The target is a helix-turn-helix domain protein: MLGGDRLKFLRIYHSLTQKHMAECLGCSTRWIKGIERCEVIPTEKMYHDWLDCCYGLLKPREEKKTSKKAKVKNNSVKQ

The starting antibody Fv, with its heavy chain (HC) and light chain (LC) each numbered sequentially: VH: QVQLQQSGAELVKPGASVKLSCKASGYTSTGLQSYWVKQRPGQGLEWIGEIATDIDYINFNEKFKSKATLTVDKSSSTAYMQLSSLTSEDSAVYYCTRLADNVYWGQGTLVTVSA VL: DIQMTQSPASLSVSVGETVTITCRASENINKRLAWYQQKQGKSPQLLVYAASNLADGVPSRFSGSGSGTQYSLKINSLQSEDFGSYYCQHISSNPYTFGGGTKLEIK

Folding the sequences together gives this model.
Amino acid sequence: MLGGDRLKFLRIYHSLTQKHMAECLGCSTRWIKGIERCEVIPTEKMYHDWLDCCYGLLKPREEKKTSKKAKVKNNSVKQ
Amino acid sequence: QVQLQQSGAELVKPGASVKLSCKASGYTSTGLQSYWVKQRPGQGLEWIGEIATDIDYINFNEKFKSKATLTVDKSSSTAYMQLSSLTSEDSAVYYCTRLADNVYWGQGTLVTVSA
Amino acid sequence: DIQMTQSPASLSVSVGETVTITCRASENINKRLAWYQQKQGKSPQLLVYAASNLADGVPSRFSGSGSGTQYSLKINSLQSEDFGSYYCQHISSNPYTFGGGTKLEIK
């Protein structure tokens, strides 16, 4: 696996924001930042999704939190 | 510190082939993206193609698909571009990039195709 | 292919002035756009990625903006080291085409 700092520059080189990457992986931008700072190790699935997003093989999606529409809230305290 | 060293200037005849090299030093890397850019005087920049060995990916500008061949030798950290069937339109400076802990550019290689 | 129309082709300006360079894409590129600076005799260097994000080490007097088909690079308080050529590039789909470039000359 590439290290987080190299994953960062792969994203930059493909002109993607951390928000775009988070939408591709279905996670928060905090998670993306943690990976790029080498504070969090991505799972094997997240790593391959990162590569696929960079090369245009995976498109952004919005991950809905648990889908109780009217009630709330499940707010991810931190994504 | 990473440095990219491209091969020296080439003066070649029409119809020949040339193989340009782009060697990275100061950093050991596998699975890195490398891409190549052509710059003719007064014509700006053209993207030629890219190679990303970490996912077995090669992506060419269709304009250059029959002109250029991209390869990487991981053991020497060297990316190569071969240009075939050269014409005067191929006279340009060619830049390589390598992606590591930053985006690095080589110094460029001048290719002059002259009868 | 997505065409990138960059303007102006050249500018002559004084130190301390503000410059805006524009690129128009022939179709939506979803902010997958980079700006490069090329000083005379040197290789291009990345300034901005994803339309508005500064590359590491780039002074804050540079800023990028835009969405859809319309993008801009702005240089506030121009410095003498900012002269050279500037290029946009989209990375939306193959081929990743560049704009025609803008030569920035200091008066």
């Amino acid at each position: 696996m590439l290290g987080g700092d190299r994953l960062k520059f792969l994203r930059i080189y493909h002109s993607l924001t951390q928000k775009h990457m988070a939408e591709c992986l279905g996670c928060s931008t905090r998670w993306i930042k943690g990976i790029e700072r080498c504070e969090v190790i991505p799972t094997e699935k997240m790593y391959h999704d990162w590569l696929d997003c960079c090369y245009g093989l995976l498109k952004p999606r919005e991950e809905k939190k648990t889908s109780k529409k009217a009630k709330v809230k499940n707010n991810s305290v931190k994504q | 510190q990473v440095q990219l060293q491209q091969s020296g200037a080439e003066l070649v005849k029409p119809g020949a082939s040339v193989k340009l090299s782009c060697k990275a030093s100061g950093y050991t890397s596998t699975g890195l993206q490398s891409y190549w850019v052509k710059q003719r005087p007064g014509q700006g920049l053209e993207w030629i193609g890219e190679i990303a060995t970490d996912i077995d990916y090669i992506n060419f500008n269709e304009k250059f698909k029959s002109k250029a061949t991209l390869t990487v030798d991981k053991s020497s950290s060297t990316a190569y571009m071969q240009l075939s069937s050269l014409t005067s339109e191929d006279s340009a400076v060619y830049y390589c990039t390598r992606l590591a802990d930053n985006v690095y550019w080589g110094q460029g290689t001048l290719v002059t195709v002259s009868a | 292919d997505i065409q990138m129309t960059q303007s102006p082709a050249s500018l002559s300006v004084s130190v301390g002035e503000t410059v805006t360079i524009t690129c128009r894409a022939s179709e939506n590129i979803n902010k997958r756009l980079a700006w490069y600076q090329q000083k005379q005799g040197k290789s291009p260097q990345l300034l901005v990625y994803a339309a508005s994000n500064l590359a590491d080490g780039v002074p804050s007097r540079f800023s990028g903006s835009g969405s859809g088909t319309q993008y801009s690079l702005k240089i506030n308080s121009l410095q003498s080291e900012d002269f050279g050529s500037y290029y946009c590039q989209h990375i939306s789909s193959n081929p990743y085409t560049f704009g025609g470039g803008t030569k920035l000359e200091i008066k």

All structures and binding effects here were computed, and none was measured in an experiment.

The first mutant, HC Y27L/LC L33K, was computed to be about neutral. In CDR-H1, leucine gave up the tyrosine's hydrogen bond and packing with the target's R6. In CDR-L1, position 33 went from grazing the target's S15 to forming a backbone hydrogen bond with it. The loss and gain may have canceled, and the starting design was kept.

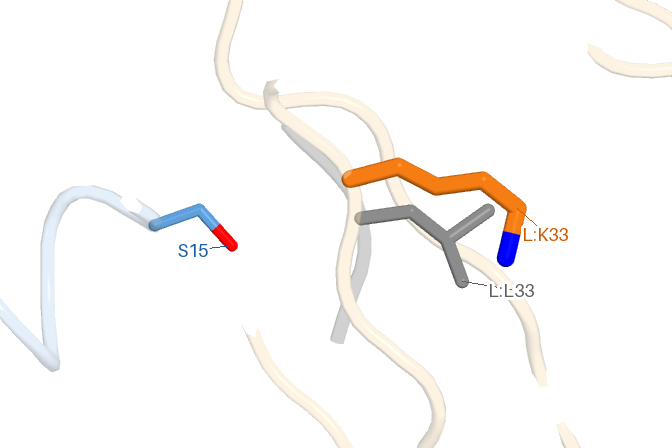
LC L33K beside the target's S15, with the old side chain in gray, the new one in orange and target residues in blue. In every panel, a dashed line is a polar contact in that particular model; some don't hold up in repeat predictions, and the text doesn't count them.

HC D101W/LC R32L/LC A34S was strongly disfavored by the calculation. The mutant could not be placed reliably on the target. HC D101 and LC A34 had been marginal contacts, but LC R32 had hydrogen-bonded to the backbone of target residues H14 and C54 and rested against L16. Leucine's side chain cannot make such bonds, a plausible cause, though the swaps were not separated.

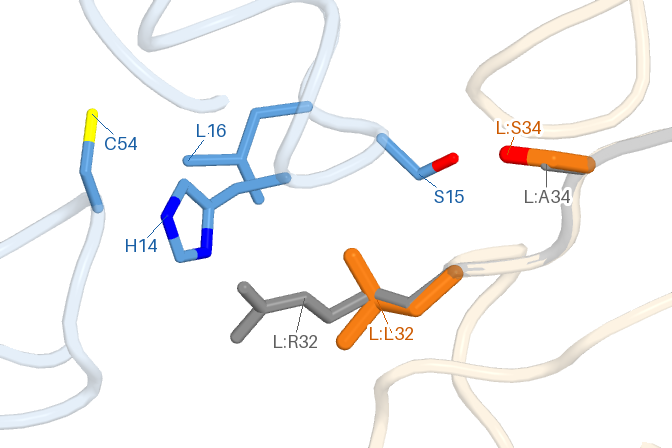
LC R32L/A34S laid onto the earlier pose, near target residues H14, S15, L16 and C54.

LC N94P was a much better predicted binder and became the best design so far. Neither residue at this CDR-L3 position touched the target consistently, so proline may have acted by restraining the loop. The pose shifted: HC D54 gained a hydrogen bond and packing with the target's Y47, and HC Q33 met its Y55. In exchange, HC T30 lost its backbone hydrogen bond to R6, HC Y35 its packing on Y13, and LC R32 its packing on L16.

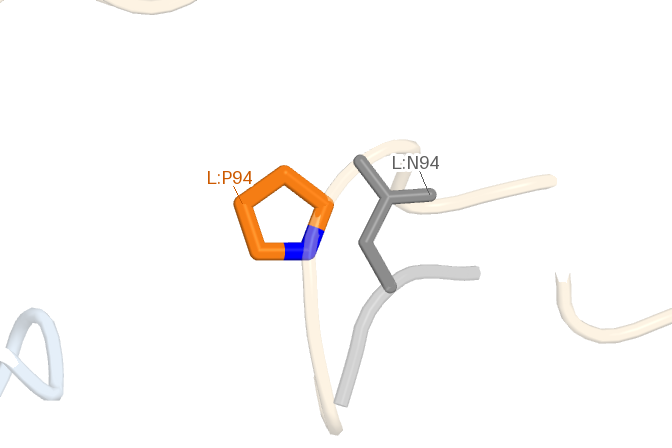
LC N94P, with no target residue close enough to be drawn.

On that background, HC A100G was computed to be highly unfavorable. The CDR-H3 alanine had leaned on the target's R6, which glycine only brushed. The binder shifted, gaining contacts with target F9 and Y13 but loosening the hold of HC D54 and I55 on target Y47 and H48. Glycine's flexibility may have allowed this move.

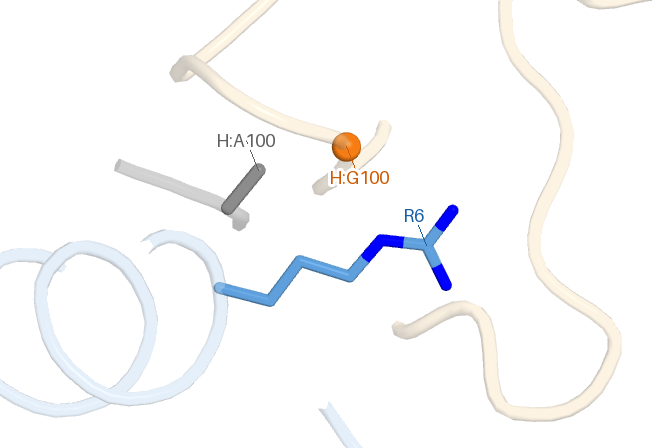
HC A100G near the target's R6, with the old binder laid onto the new pose.

HC V103K was also a far poorer predicted binder, with no dependable pose. This CDR-H3 valine had nestled against the target's F9 and Y13. A long, charged lysine was probably a bad match for those aromatic rings.

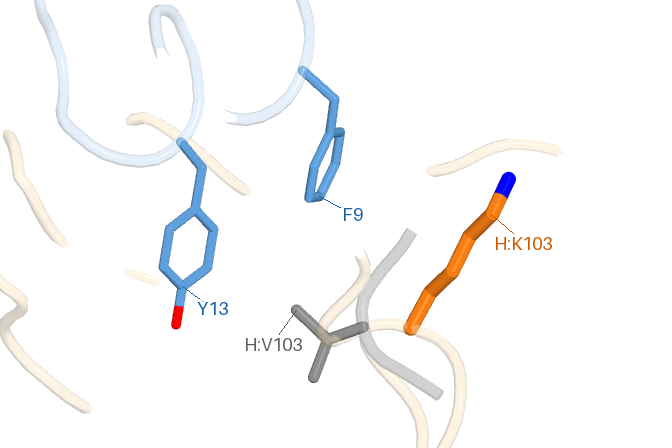
HC V103K laid onto the earlier pose, beside the target's F9 and Y13.

The calculation was essentially indifferent to HC S29G. The CDR-H1 serine had only skimmed the target's M1, L2 and R6, and glycine still skimmed R6, so there was apparently little to lose.

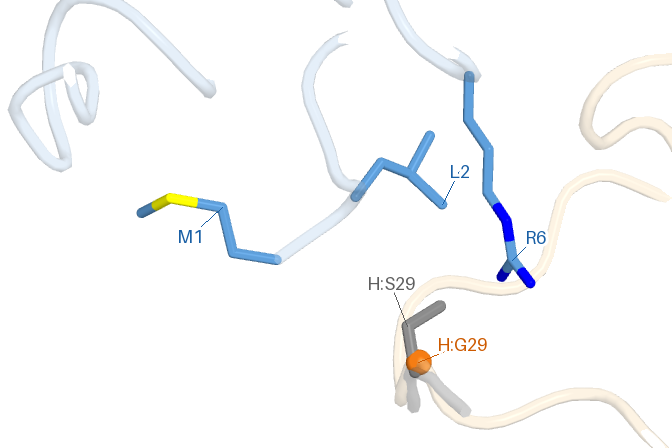
HC S29G with the target's M1, L2 and R6.

HC A100F left predicted binding about where it was. Phenylalanine lay against the target's R6 just as alanine had, suggesting room for a ring but no reward for it. The LC N94P design stayed in front.

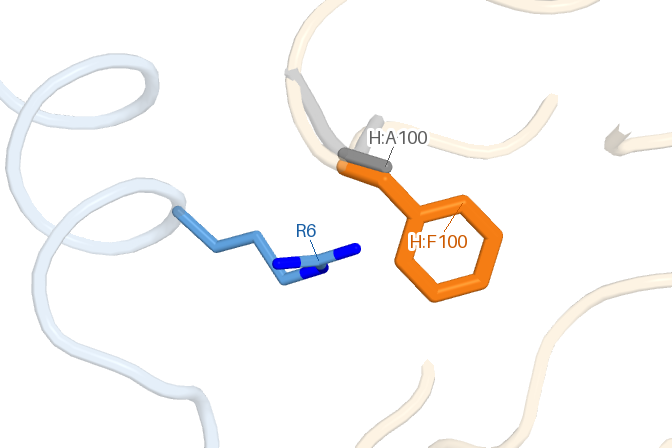
HC A100F next to the target's R6.

HC Y27D/T28Q/N102W was disfavored by the calculation. Aspartate turned what had become a faint contact with the target's R6 into a salt bridge, while Q28 lost threonine's light touch on that arginine. W102 reached target F9 no better than asparagine had, and LC R32 gained packing on target H14. These contacts did not explain the decline, but the new charge pair was not enough to prevent it.

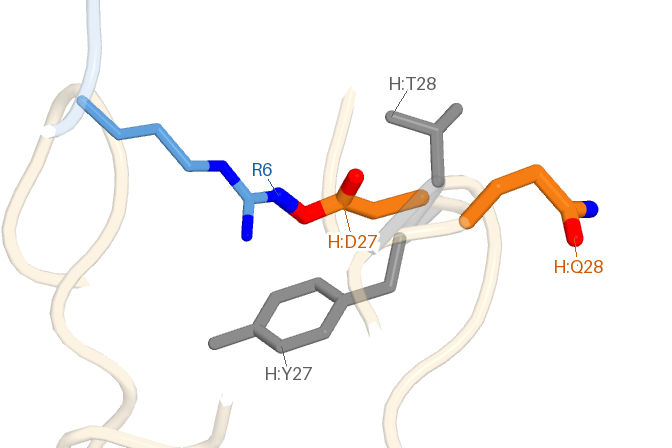
HC Y27D/T28Q around the target's R6.

HC E50W/HC N102F/LC N53R was computed to be very unfavorable. In CDR-L2, R53 made fuller contact with the target's I12, while HC F102 lost its tenuous link to F9. HC W50 sat against target Y55 as glutamate had, but the pose moved, pulling HC A52 and Y57 off Y55 and HC I55 off target D52. The bulky tryptophan may have crowded its CDR-H2 neighbors.

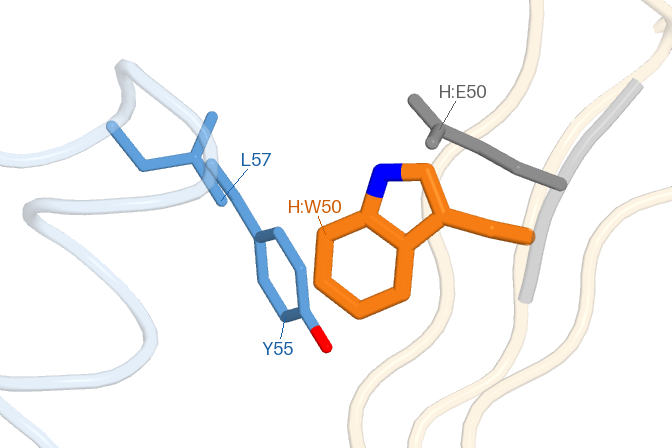
HC E50W with the target's Y55 and L57.

HC D54Y/Y57Q/V103F was a much poorer predicted binder and found no convincing placement. All the replaced residues had been well engaged: HC D54 with target Y47 and the H48 backbone hydrogen bond, HC Y57 with target Y55 and L57, and HC V103 with target F9 and Y13. Losing the carboxylate, removing a ring or overfilling the valine's space could each have been responsible.

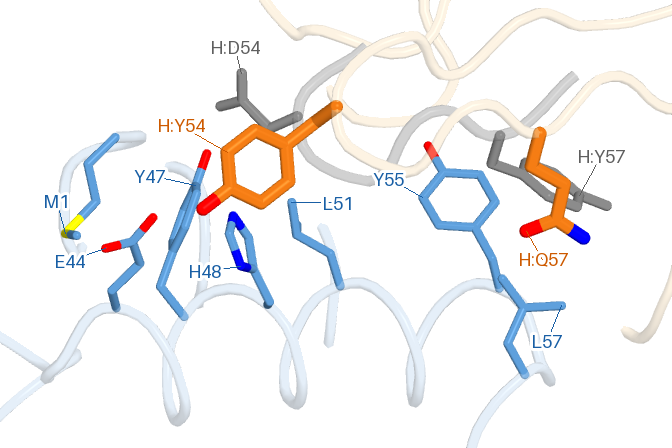
HC D54Y/Y57Q laid onto the earlier pose, among target residues including Y47, H48, Y55 and L57.

The calculation disfavored HC T28R/HC D101G/LC I91K. The HC swaps shed slight contacts with the target's R6. In CDR-L3, isoleucine had packed on target Y13, whereas lysine hydrogen-bonded to its backbone and lay against H14 and S15. The binder moved and added packing on target F9, Y13 and L16, but HC D54 and I55 again lost contacts with Y47 and H48. As with HC A100G, gains elsewhere seemed not to repay that loss.

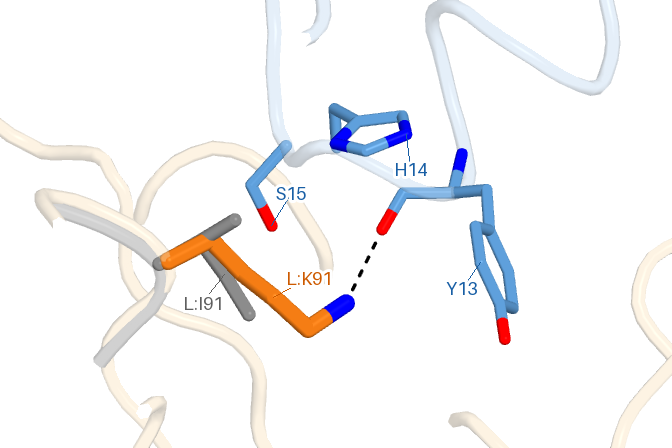
LC I91K near the target's Y13, H14 and S15, with the old binder laid onto the new pose.

HC S29K/LC I91E was computed to be strongly unfavorable, and its pose was unresolved. HC S29 had been peripheral, but lysine there could have been repelled by the target's R6. Glutamate, meanwhile, put a charge where LC I91 had offered a nonpolar surface to target Y13. Either swap could have hurt.

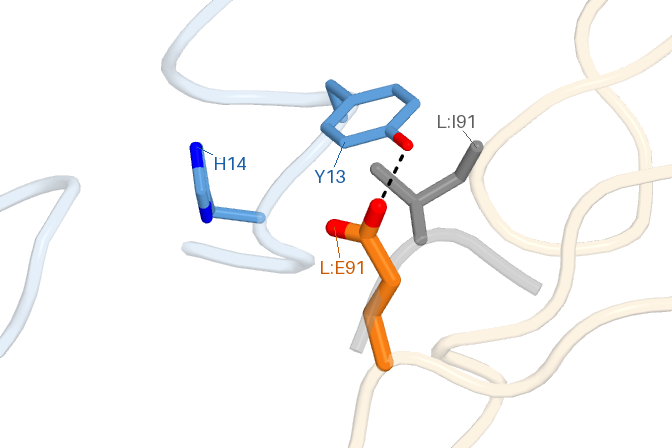
LC I91E beside the target's Y13 and H14.

HC G31S/A52V was favored by the calculation and became the best design so far. Where glycine had hardly reached the target's L2, serine packed against it and hydrogen-bonded to target Y47. Valine kept alanine's contact with target Y55, using a larger nonpolar side chain. HC Q33 came off Y55 and HC L99 off target L10, so these modest enlargements seemed to outweigh some lost packing, though their separate shares were unknown.

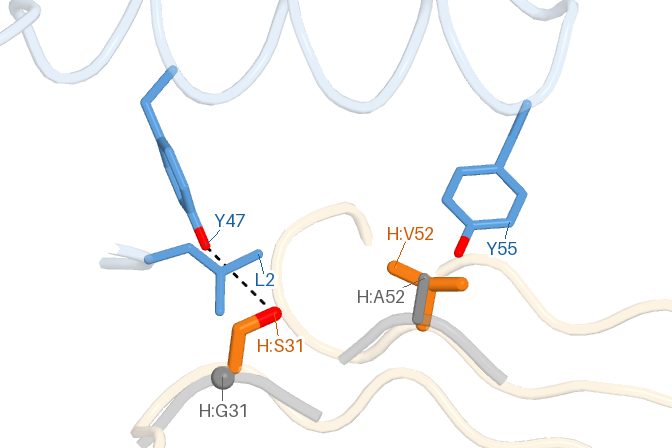
HC G31S/A52V with the target's L2, Y47 and Y55.

Added to that design, HC Q33V/HC A100G/LC Y96K was a better predicted binder and took over as the best design so far. HC Q33 had only grazed the target's L2, L10 and Y55, whereas valine settled on L10, and HC L99 returned to L10 too. HC G100 again gave up packing on target R6. LC K96 stayed marginal, near target H14 and Y55, and LC Y36 lost a hydrogen bond to target Y13. Better nonpolar cover of L10 may have driven the gain. HC A100G had been costly alone, so its effect appeared to depend on the surrounding sequence.

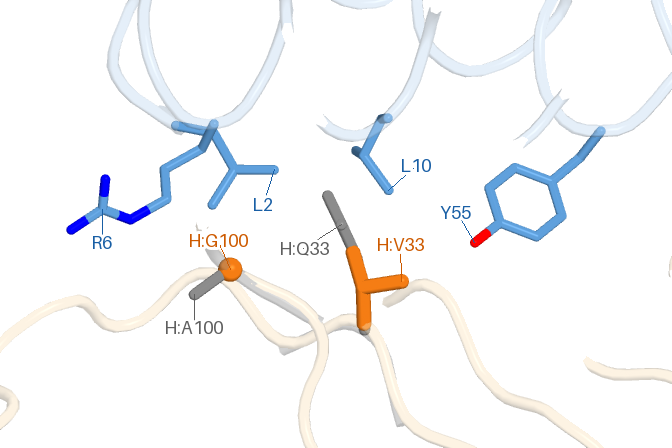
HC Q33V/A100G near the target's L2, R6, L10 and Y55, with the old binder laid onto the new pose.

HC N102T was computed to make no real difference and was not kept. Threonine, like asparagine, only brushed the target's F9 from CDR-H3.

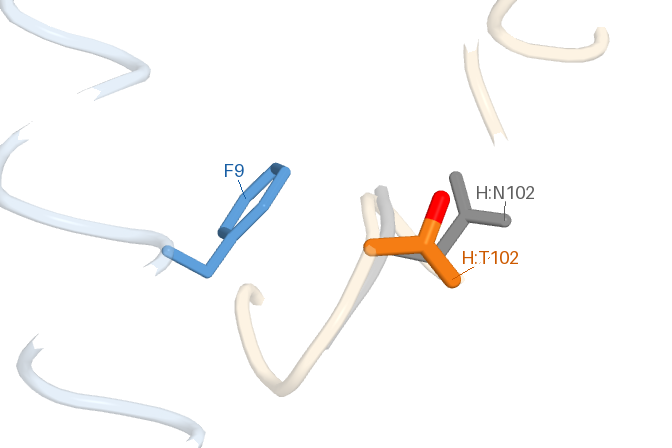
HC N102T near the target's F9.

The best design overall carried HC G31S/Q33V/A52V/A100G and LC N94P/Y96K. It was a much better predicted binder than the start, with a confidently modelled interface: VH: QVQLQQSGAELVKPGASVKLSCKASGYTSTSLVSYWVKQRPGQGLEWIGEIVTDIDYINFNEKFKSKATLTVDKSSSTAYMQLSSLTSEDSAVYYCTRLGDNVYWGQGTLVTVSA VL: DIQMTQSPASLSVSVGETVTITCRASENINKRLAWYQQKQGKSPQLLVYAASNLADGVPSRFSGSGSGTQYSLKINSLQSEDFGSYYCQHISSPPKTFGGGTKLEIK

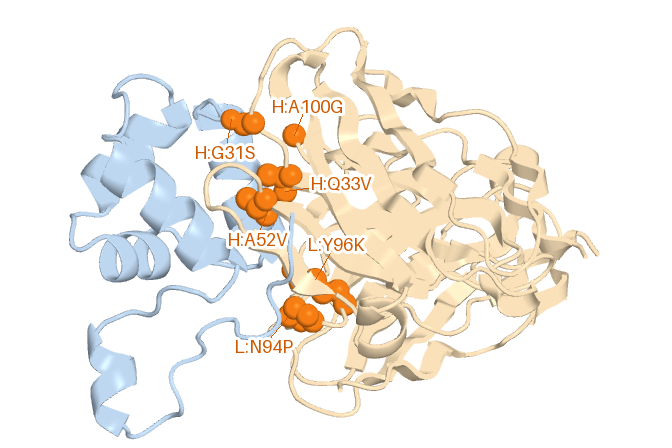
The final complex, with the target in pale blue, the binder in pale orange and side chains that differ from the start as orange spheres.

The predictions favored a binder that covered two helical patches of this target. The first, around F9, L10, I12, Y13 and H14, took aliphatic side chains at HC V33, L99 and V103 and LC A50 and I91, plus the ring of LC Y49. LC R32 added a hydrogen bond to the H14 backbone.

The second patch ran from target Y47 to L57. HC E50, V52 and Y57 surrounded Y55, HC I55 covered H48, L51 and D52, and the short, polar HC D54 hydrogen-bonded to Y47 and H48. Nearby, the small HC S31 ended up against target L2, hydrogen-bonded to the M1 backbone. Proline was favored at LC 94 despite making no steady contact.

The calculations argued against lysine at HC 103 and, less directly, against charges at LC 91, bulk at HC 50, replacing LC R32 or HC D54 and Y57, and poses that loosened the hold on target Y47 and H48. A salt bridge or a ring aimed at the target's R6 brought no predicted gain in the mutants tried, nor did swaps at HC 102.